Target, an acyltransferase from Bacillota (possibly a single domain of it): EPYLISFGNNVHIASGVTFVNHDVTAYMFQNMDNKKYKMRYGEIKIGDNVFVGTNSTILYDVKIGNNVIIGAGSLVNKSIPDGVIVGGVPCKIIGKFDDYKKRIEFIDNM

Starting binder, a 114-residue nanobody: QVQLVESGGGLVQVGGSLRLSCVVSGSDFSDGLVGWYRQAPGKRREMVADIISNGTANYAGSVKGRFTISRDNAKKTSYLQMNNVKPEDTGVYYCRLLYSGDYWGQGTQVTVSS

A model of the two together, with the target as the first chain:
């Protein structure tokens, strides 16, 4: 089946990241009910300046905005707005992108 | 479907207190970042305070020590307690939710009179 993932500019995907672009539970239900169910596929869209941490999973029908950091081991089960840091299973917003960037800039200038 | 409704604004005397509320419907509030922003006439909208799911809060320098943001995840509500208000606190206060999207309320007017 077609698999649609699109990336903006400056996107970095660490090792072990899984993109889940389909849901095949319809097949299981077809076997149970002996009737047709539609399989679901969905796009994953990723914007500009995005880092996806090691061993994270991104589910289908997710739009990840611009200036986003996804912490290692995260389950992204919903769209992510611009300018945030998310983490956890399922992911939660744990901070702001610009705050983190400022902290890194401070450390580098020491 | 996501709606943010602010309340609690009004007229308050310099040095007084006011509590703003923001009720969120149509989303799972608990995983998001809730913020309060304000806009004075002729000025850009500015961050006042925000708070993430675990209760960690951040404040603009101009309100630190005077304002307190809190959240009640069970009620899907955020509060901004404004103490020792100053004339420069006058403006329209907006609730913002960053969750699966970026959502704003309609705003509530706060006017600080001397």
């Amino acid at each position: 089946e077609p698999y649609l993932i699109s990336f903006g500019n400056n996107v970095h995907i660490a090792s072990g990241v899984t993109f889940v672009n389909h849901d095949v539970t319809a097949y299981m239900f077809q076997n149970m009910d002996n009737k047709k169910y539609k399989m679901r596929y969905g796009e994953i869209k990723i914007g500009d300046n995005v880092f996806v941490g090691t061993n994270s999973t991104i589910l289908y029908d997710v739009k990840i905005g611009n200036n986003v950091i996804i912490g290692a081991g995260s389950l992204v089960n919903k769209s992510i707005p611009d300018g945030v840091i998310v983490g956890g299973v399922p992911c939660k917003i744990i901070g702001k992108f610009d705050d983190y960037k400022k902290r890194i800039e401070f450390i580098d200038n020491m | 479907q996501v709606q943010l409704v602010e309340s609690g604004g009004g007229l308050v005397q310099v040095g007084g207190s006011l509590r703003l509320s923001c009720v969120v419907s149509g989303s799972d509030f608990s995983d998001g970042l809730v913020g309060w922003y304000r806009q004075a006439p002729g000025k850009r909208r500015e961050m006042v305070a925000d708070i993430i799911s675990n209760g960690t809060a951040n404040y603009a320098g101009s309100v630190k020590g005077r304002f307190t943001i809190s959240r009640d995840n069970a009620k899907k509500t955020s509060y901004l307690q404004m103490n020792n208000v100053k004339p420069e606190d006058t403006g329209v206060y907006y609730c913002r939710l960053l969750y699966s999207g970026d959502y704003w309320g309609q705003g509530t007017q706060v006017t600080v009179s001397s």

The site comprises the target's loop residues Lys78 to Pro81 and Cys91, strand residues Val84 and Lys92 to Lys96, and helical Asp99. Numbering is sequential along each chain, not by an antibody scheme. All structures and binding changes here are computational predictions, not observations.

At the start, the binder's CDR1 uses Asp31 to pair with target Lys78 and Lys92, and Leu33 to contact Ile93 and Lys96. In CDR2, Asp50 pairs with target Lys96 and Ile52 rests against Ile94. In CDR3, Leu98 meets target Pro81, while Tyr99 and Ser100 lie against Lys78. Every change below is made in the binder.

In the Gly101→Gln mutant, the predicted interaction with the target is weakened. This CDR3 glycine only grazes target Pro81, and with glutamine the complex cannot be placed reliably. The loop may need glycine's small size or backbone freedom.

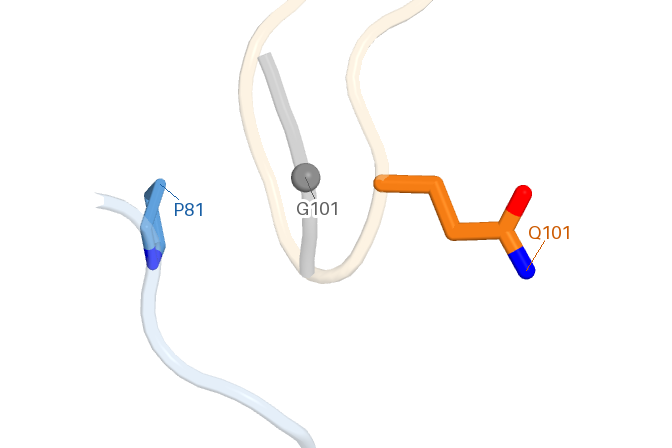
Gly101→Gln near target Pro81, with the old side chain gray, the new one orange and target residues blue. Throughout, dashed lines are the polar contacts of just the one model drawn; only those that persist from model to model count as bonds in the text.

Asn58→Ser is expected to leave affinity about the same. The CDR2 asparagine has no lasting contact, and serine merely brushes target Lys96 and Asp99, as befits the rim of an interface. The starting design remains the current lead.

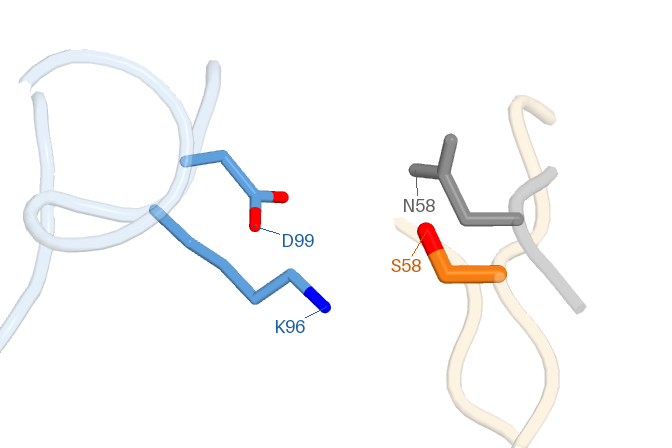
Asn58→Ser with target Lys96 and Asp99.

With Thr56→Asn + Ser100→Asn, the binder is predicted to hold the target more tightly. Position 56 in CDR2 makes no steady contact as either residue, and position 100 lies against target Lys78 as both. The contacts do not explain the gain, and neither change can be credited alone. This mutant becomes the current lead.

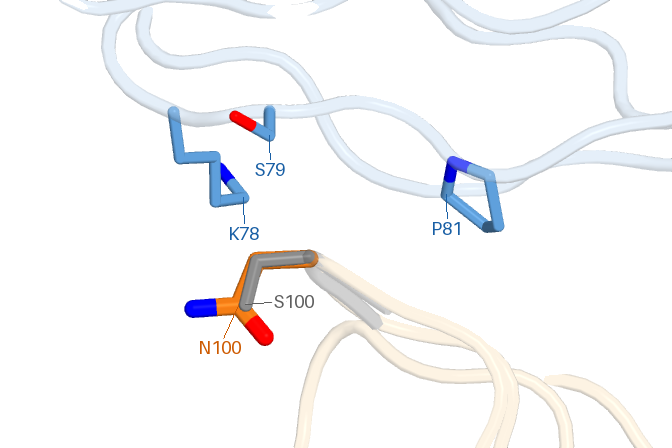
Ser100→Asn with target Lys78, Ser79 and Pro81.

Within CDR3, the Leu98→Lys change decreases predicted affinity. Lysine keeps the contact with target Pro81 and hydrogen-bonds to the backbone of Asp82. Binder Asn58 and Asn100 also gain hydrogen bonds, to target Asp99 and the Ser79 backbone. Even so, burying a charge where leucine met a nonpolar ring probably costs more than these bonds return.

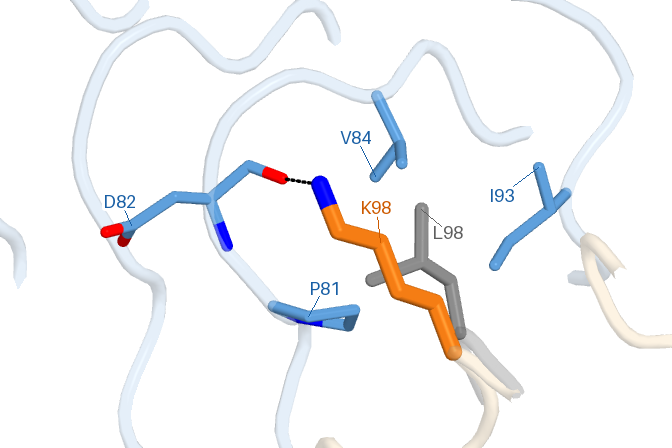
Leu98→Lys with target Pro81, Asp82, Val84 and Ile93.

What Tyr99→Lys + Asn100→Leu does is sharply reduce predicted binding. Both original residues lean on target Lys78, and the mutant has no dependable pose. A new positive charge beside that lysine could be repulsive, and leucine gives up a polar group, but the two effects cannot be separated.

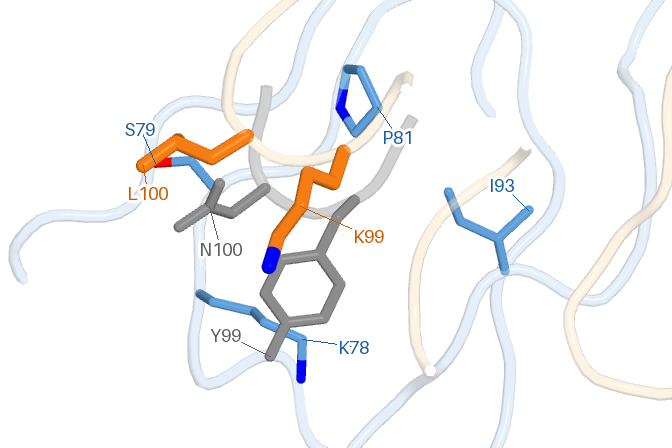
Tyr99→Lys + Asn100→Leu with target Lys78, Ser79, Pro81 and Ile93.

In the Ile52→Ala mutant, the modelled interaction is strengthened. Alanine still touches target Ile94, while binder Ser53 gains a backbone-to-backbone hydrogen bond with Ile93 and Leu33 reaches Gly95. The smaller side chain seems to let CDR2 settle closer to the target strand, although binder Asp50 now sits near the like charge of target Asp99. This mutant becomes the current lead.

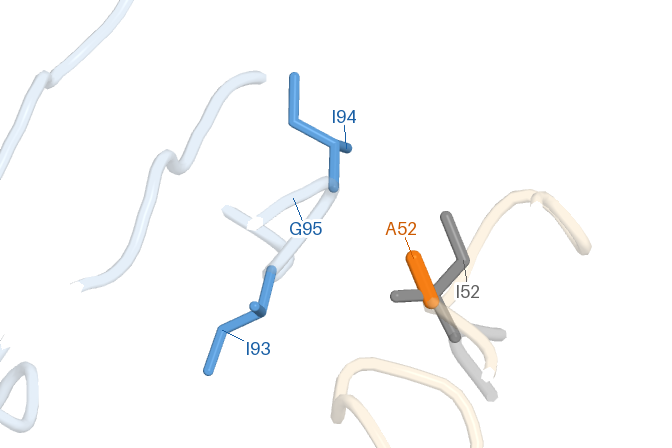
Ile52→Ala with target Ile93, Ile94 and Gly95.

Ala52→Ile + Asn58→Phe is expected to lower affinity. Isoleucine again meets target Ile94, but Ser53 loses its hydrogen bonds to Ile93 and Leu33 leaves Gly95. Phenylalanine finds no steady partner, where asparagine grazed target Asp99. The lost contacts mirror those gained with alanine, which suggests that bulk at 52 holds the strand away, though Phe58 may contribute.

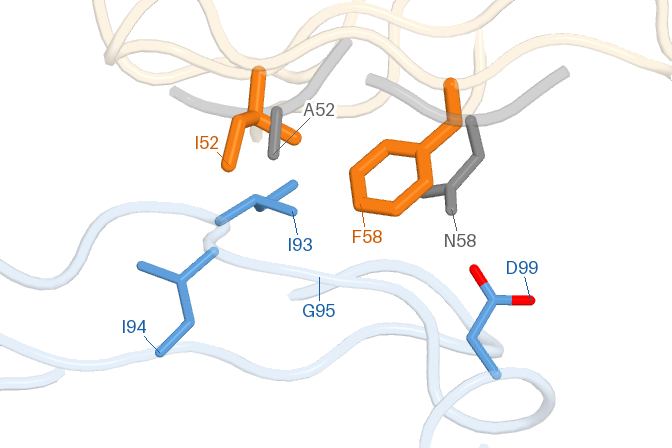
Ala52→Ile + Asn58→Phe with target Ile93, Ile94, Gly95 and Asp99.

With Leu33→His + Leu98→Arg, the binder is predicted to hold the target far more loosely. Leu33 covers target Ile93 and Gly95, and Leu98 covers Pro81 and Val84. Once both are polar, no convincing pose emerges, plausibly because the binder loses much of its hydrophobic contact at once.

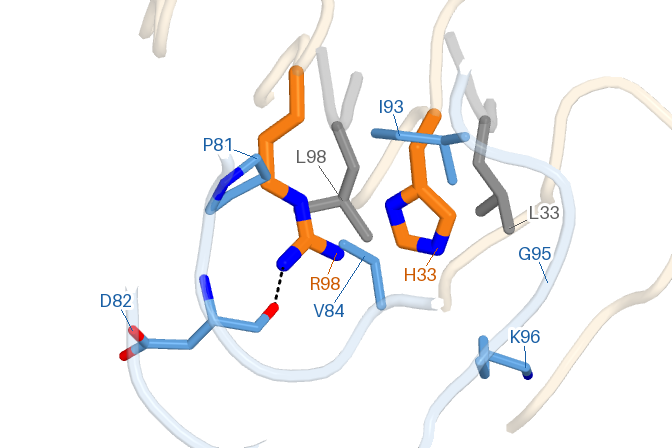
Leu33→His + Leu98→Arg with target Pro81, Asp82, Val84, Ile93, Gly95 and Lys96.

The Leu98→Phe change greatly decreases predicted affinity. Leucine's fit against target Pro81 and Val84 gives way to an uncertain pose. Hydrophobicity alone is evidently not enough, and a broad, rigid ring may not fit the space.

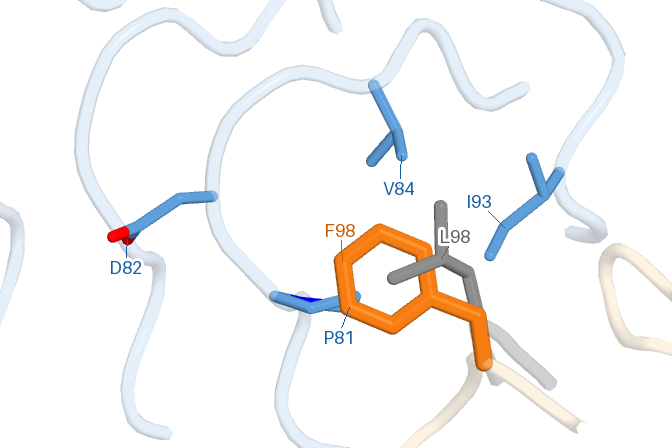
Leu98→Phe with target Pro81, Asp82, Val84 and Ile93.

What Asp50→Tyr + Ser53→Thr does is cut predicted binding steeply. Tyrosine cannot replace the salt bridge from Asp50 to target Lys96, and threonine adds a branch where Ser53 hydrogen-bonds to the Ile93 backbone. The mutant cannot be placed with confidence, and either change could be responsible.

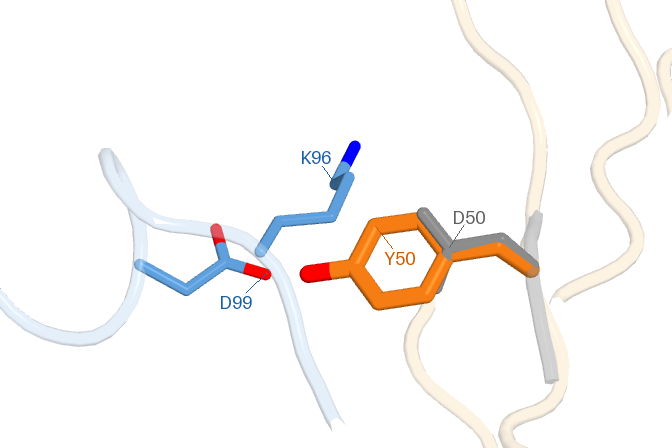
Asp50→Tyr, laid onto the earlier design's pose, with target Lys96 and Asp99.

In the Asp50→Ser mutant, the computed interaction is greatly weakened, with no reliable pose. Serine removes both the salt bridge to target Lys96 and the like-charge approach to target Asp99. The attraction appears to matter much more than the repulsion.

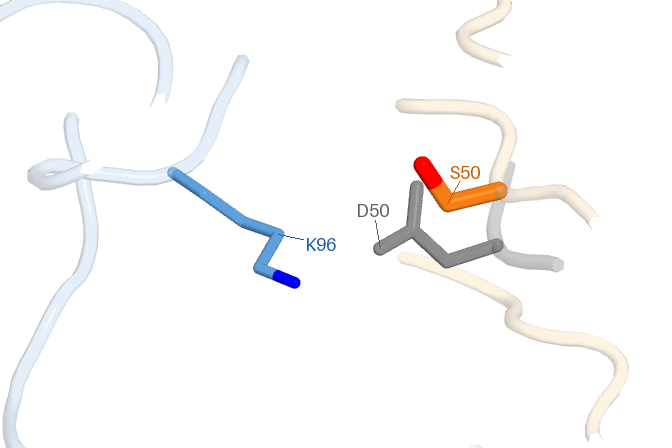
Asp50→Ser with target Lys96.

Asn100→Gly is expected to lower affinity substantially. In the current lead, asparagine only skims target Lys78, Ser79 and Pro81, and glycine still skims the last two. So small a difference in contacts does not account for the drop. A second glycine next to Gly101 may leave CDR3 too flexible.

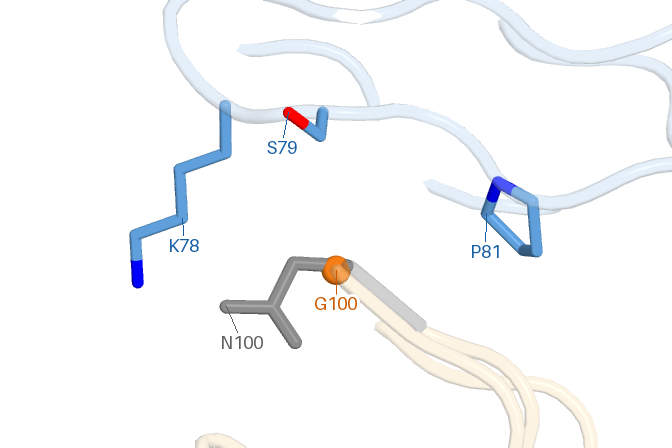
Asn100→Gly with target Lys78, Ser79 and Pro81.

With Asp50→Thr, the binder is predicted to hold the target much more loosely, and the pose is again unresolved. Like serine, threonine offers a hydroxyl but no charge to pair with target Lys96, which reinforces the case for a carboxylate here.

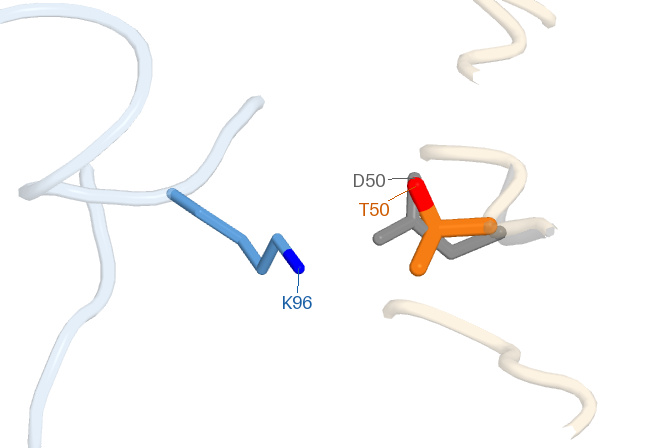
Asp50→Thr, laid onto the earlier design's pose, with target Lys96.

Within CDR3, the Tyr99→Asp change increases predicted affinity. Tyrosine simply lies against target Lys78, whereas aspartate forms a salt bridge with it. Binder Asp31 also regains its own bridge to that lysine. Complementing the charge seems more valuable than covering it with a ring, and this mutant becomes the current lead.

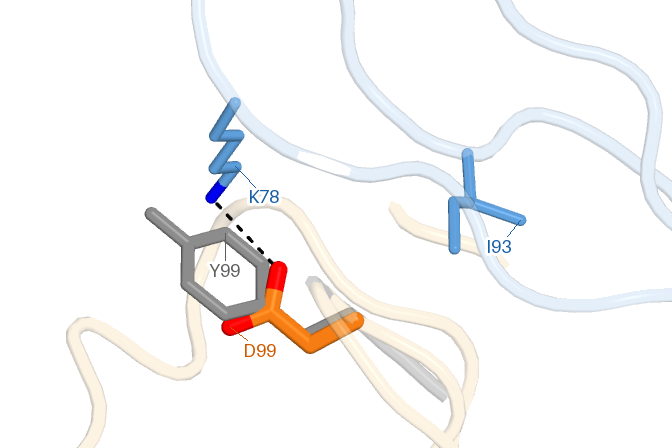
Tyr99→Asp with target Lys78 and Ile93.

What Leu98→Arg does on its own is reduce predicted binding. Arginine keeps target Pro81 but loses Val84, and binder Leu33 slips off Gly95. Binder Asp50 moves against Lys96 and away from target Asp99, without making up the difference. As with lysine, a long charged side chain appears ill suited to this nonpolar patch.

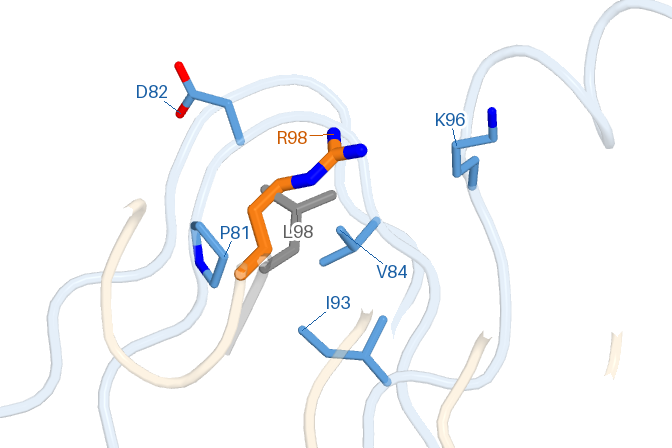
Leu98→Arg with target Pro81, Asp82, Val84, Ile93 and Lys96.

In the Asn100→Ser + Asp102→Thr mutant, the modelled interaction is weakened. Serine settles against target Ser79, where asparagine lightly touched the whole stretch from Lys78 to Pro81. Threonine loses the faint contact of Asp102 with Pro81, and binder Leu33 leaves Gly95. The binder may shift a little, but neither change can be singled out.

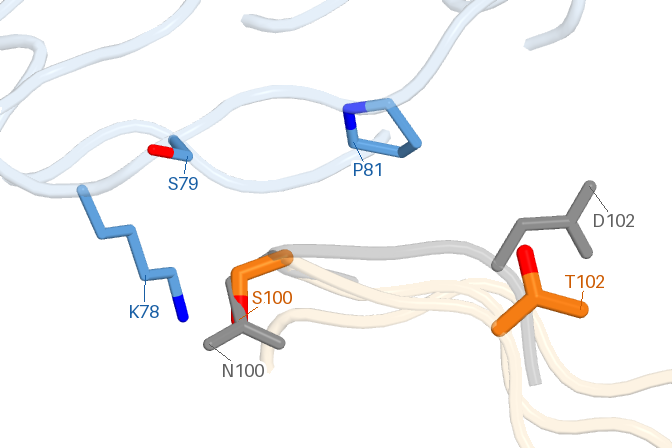
Asn100→Ser + Asp102→Thr with target Lys78, Ser79 and Pro81.

Asn54→Gln is expected to leave affinity essentially intact. Both amides at this CDR2 position rest against target Ile94, and the longer glutamine also hydrogen-bonds to its backbone. The extra bond brings no clear benefit, perhaps because it only replaces one with water. The current lead keeps Asn54.

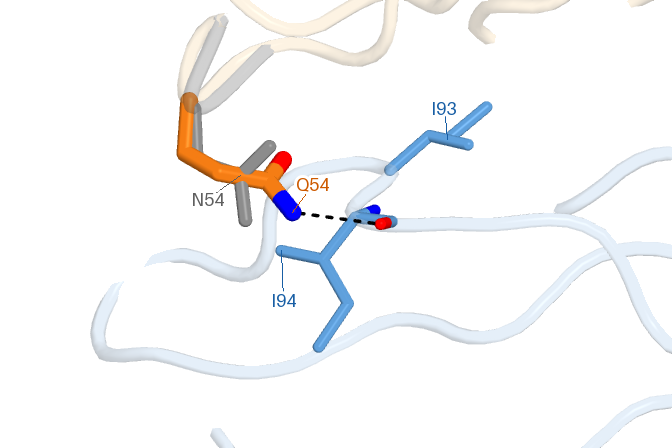
Asn54→Gln with target Ile93 and Ile94.

With Gly32→Gln + Asp99→Ser, the binder is predicted to hold the target far more loosely. Position 32 in CDR1 only grazes target Ile93 either way. Serine gives up the salt bridge to Lys78 and just brushes Pro81 and Ile93, while binder Leu98 comes away from Pro81 and Val84. Losing both the charge pair and that packing is a likely cause, though glutamine may share the blame.

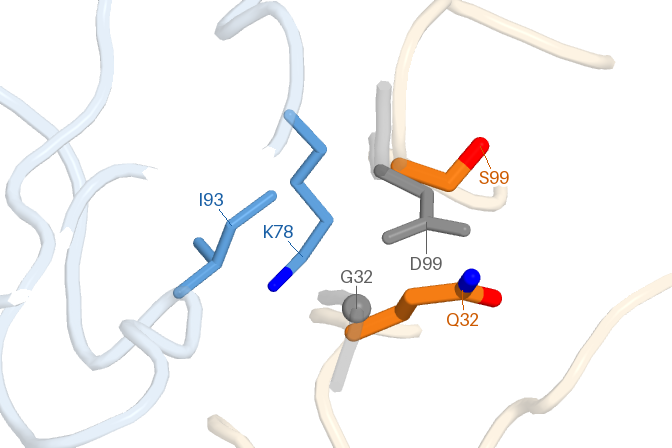
Gly32→Gln + Asp99→Ser with target Lys78 and Ile93.

The best design overall carries Ile52→Ala + Thr56→Asn + Tyr99→Asp + Ser100→Asn. It is predicted to bind far better than the starting nanobody, with moderate confidence in the modelled interface.

Final sequence: QVQLVESGGGLVQVGGSLRLSCVVSGSDFSDGLVGWYRQAPGKRREMVADIASNGNANYAGSVKGRFTISRDNAKKTSYLQMNNVKPEDTGVYYCRLLDNGDYWGQGTQVTVSS

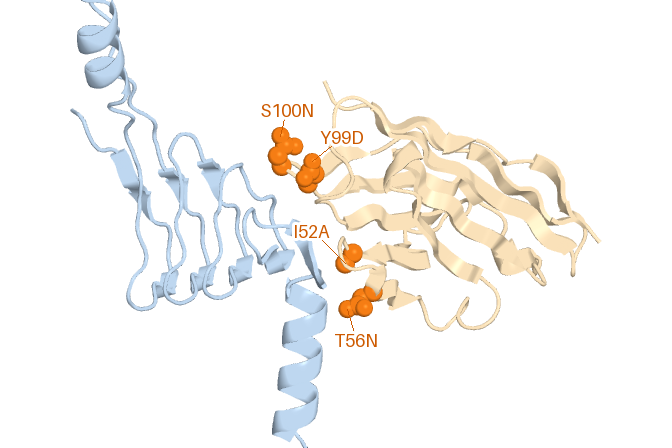
The whole final complex, with the target pale blue, the binder pale orange and the side chains that differ from the start as orange spheres.

The predictions favor a binder that meets this target's lysines with acidic side chains. Binder Asp50 pairs with Lys96, and every mutant replacing it fares far worse. Binder Asp99 and Asp31 converge on Lys78. Between these charge pairs, the predictions favor compact hydrophobic contact: Leu98 against target Pro81 and Val84, and Leu33 against Ile93, Gly95 and Lys96, although Leu33 is never varied alone.

They also favor a close approach to the target strand, with a small residue at binder position 52 beside Ile94, and with Asp31 and Ser53 hydrogen-bonding to the Ile93 backbone. In CDR3, Asn100 and Gly101 are worth keeping despite their light contacts, while Gln54 and Ser58 are tolerated without gain. The changes to avoid are removing the negative charge at 50 or 99, putting a basic or aromatic residue at 98, adding bulk at 52 or 101, and placing glycine at 100.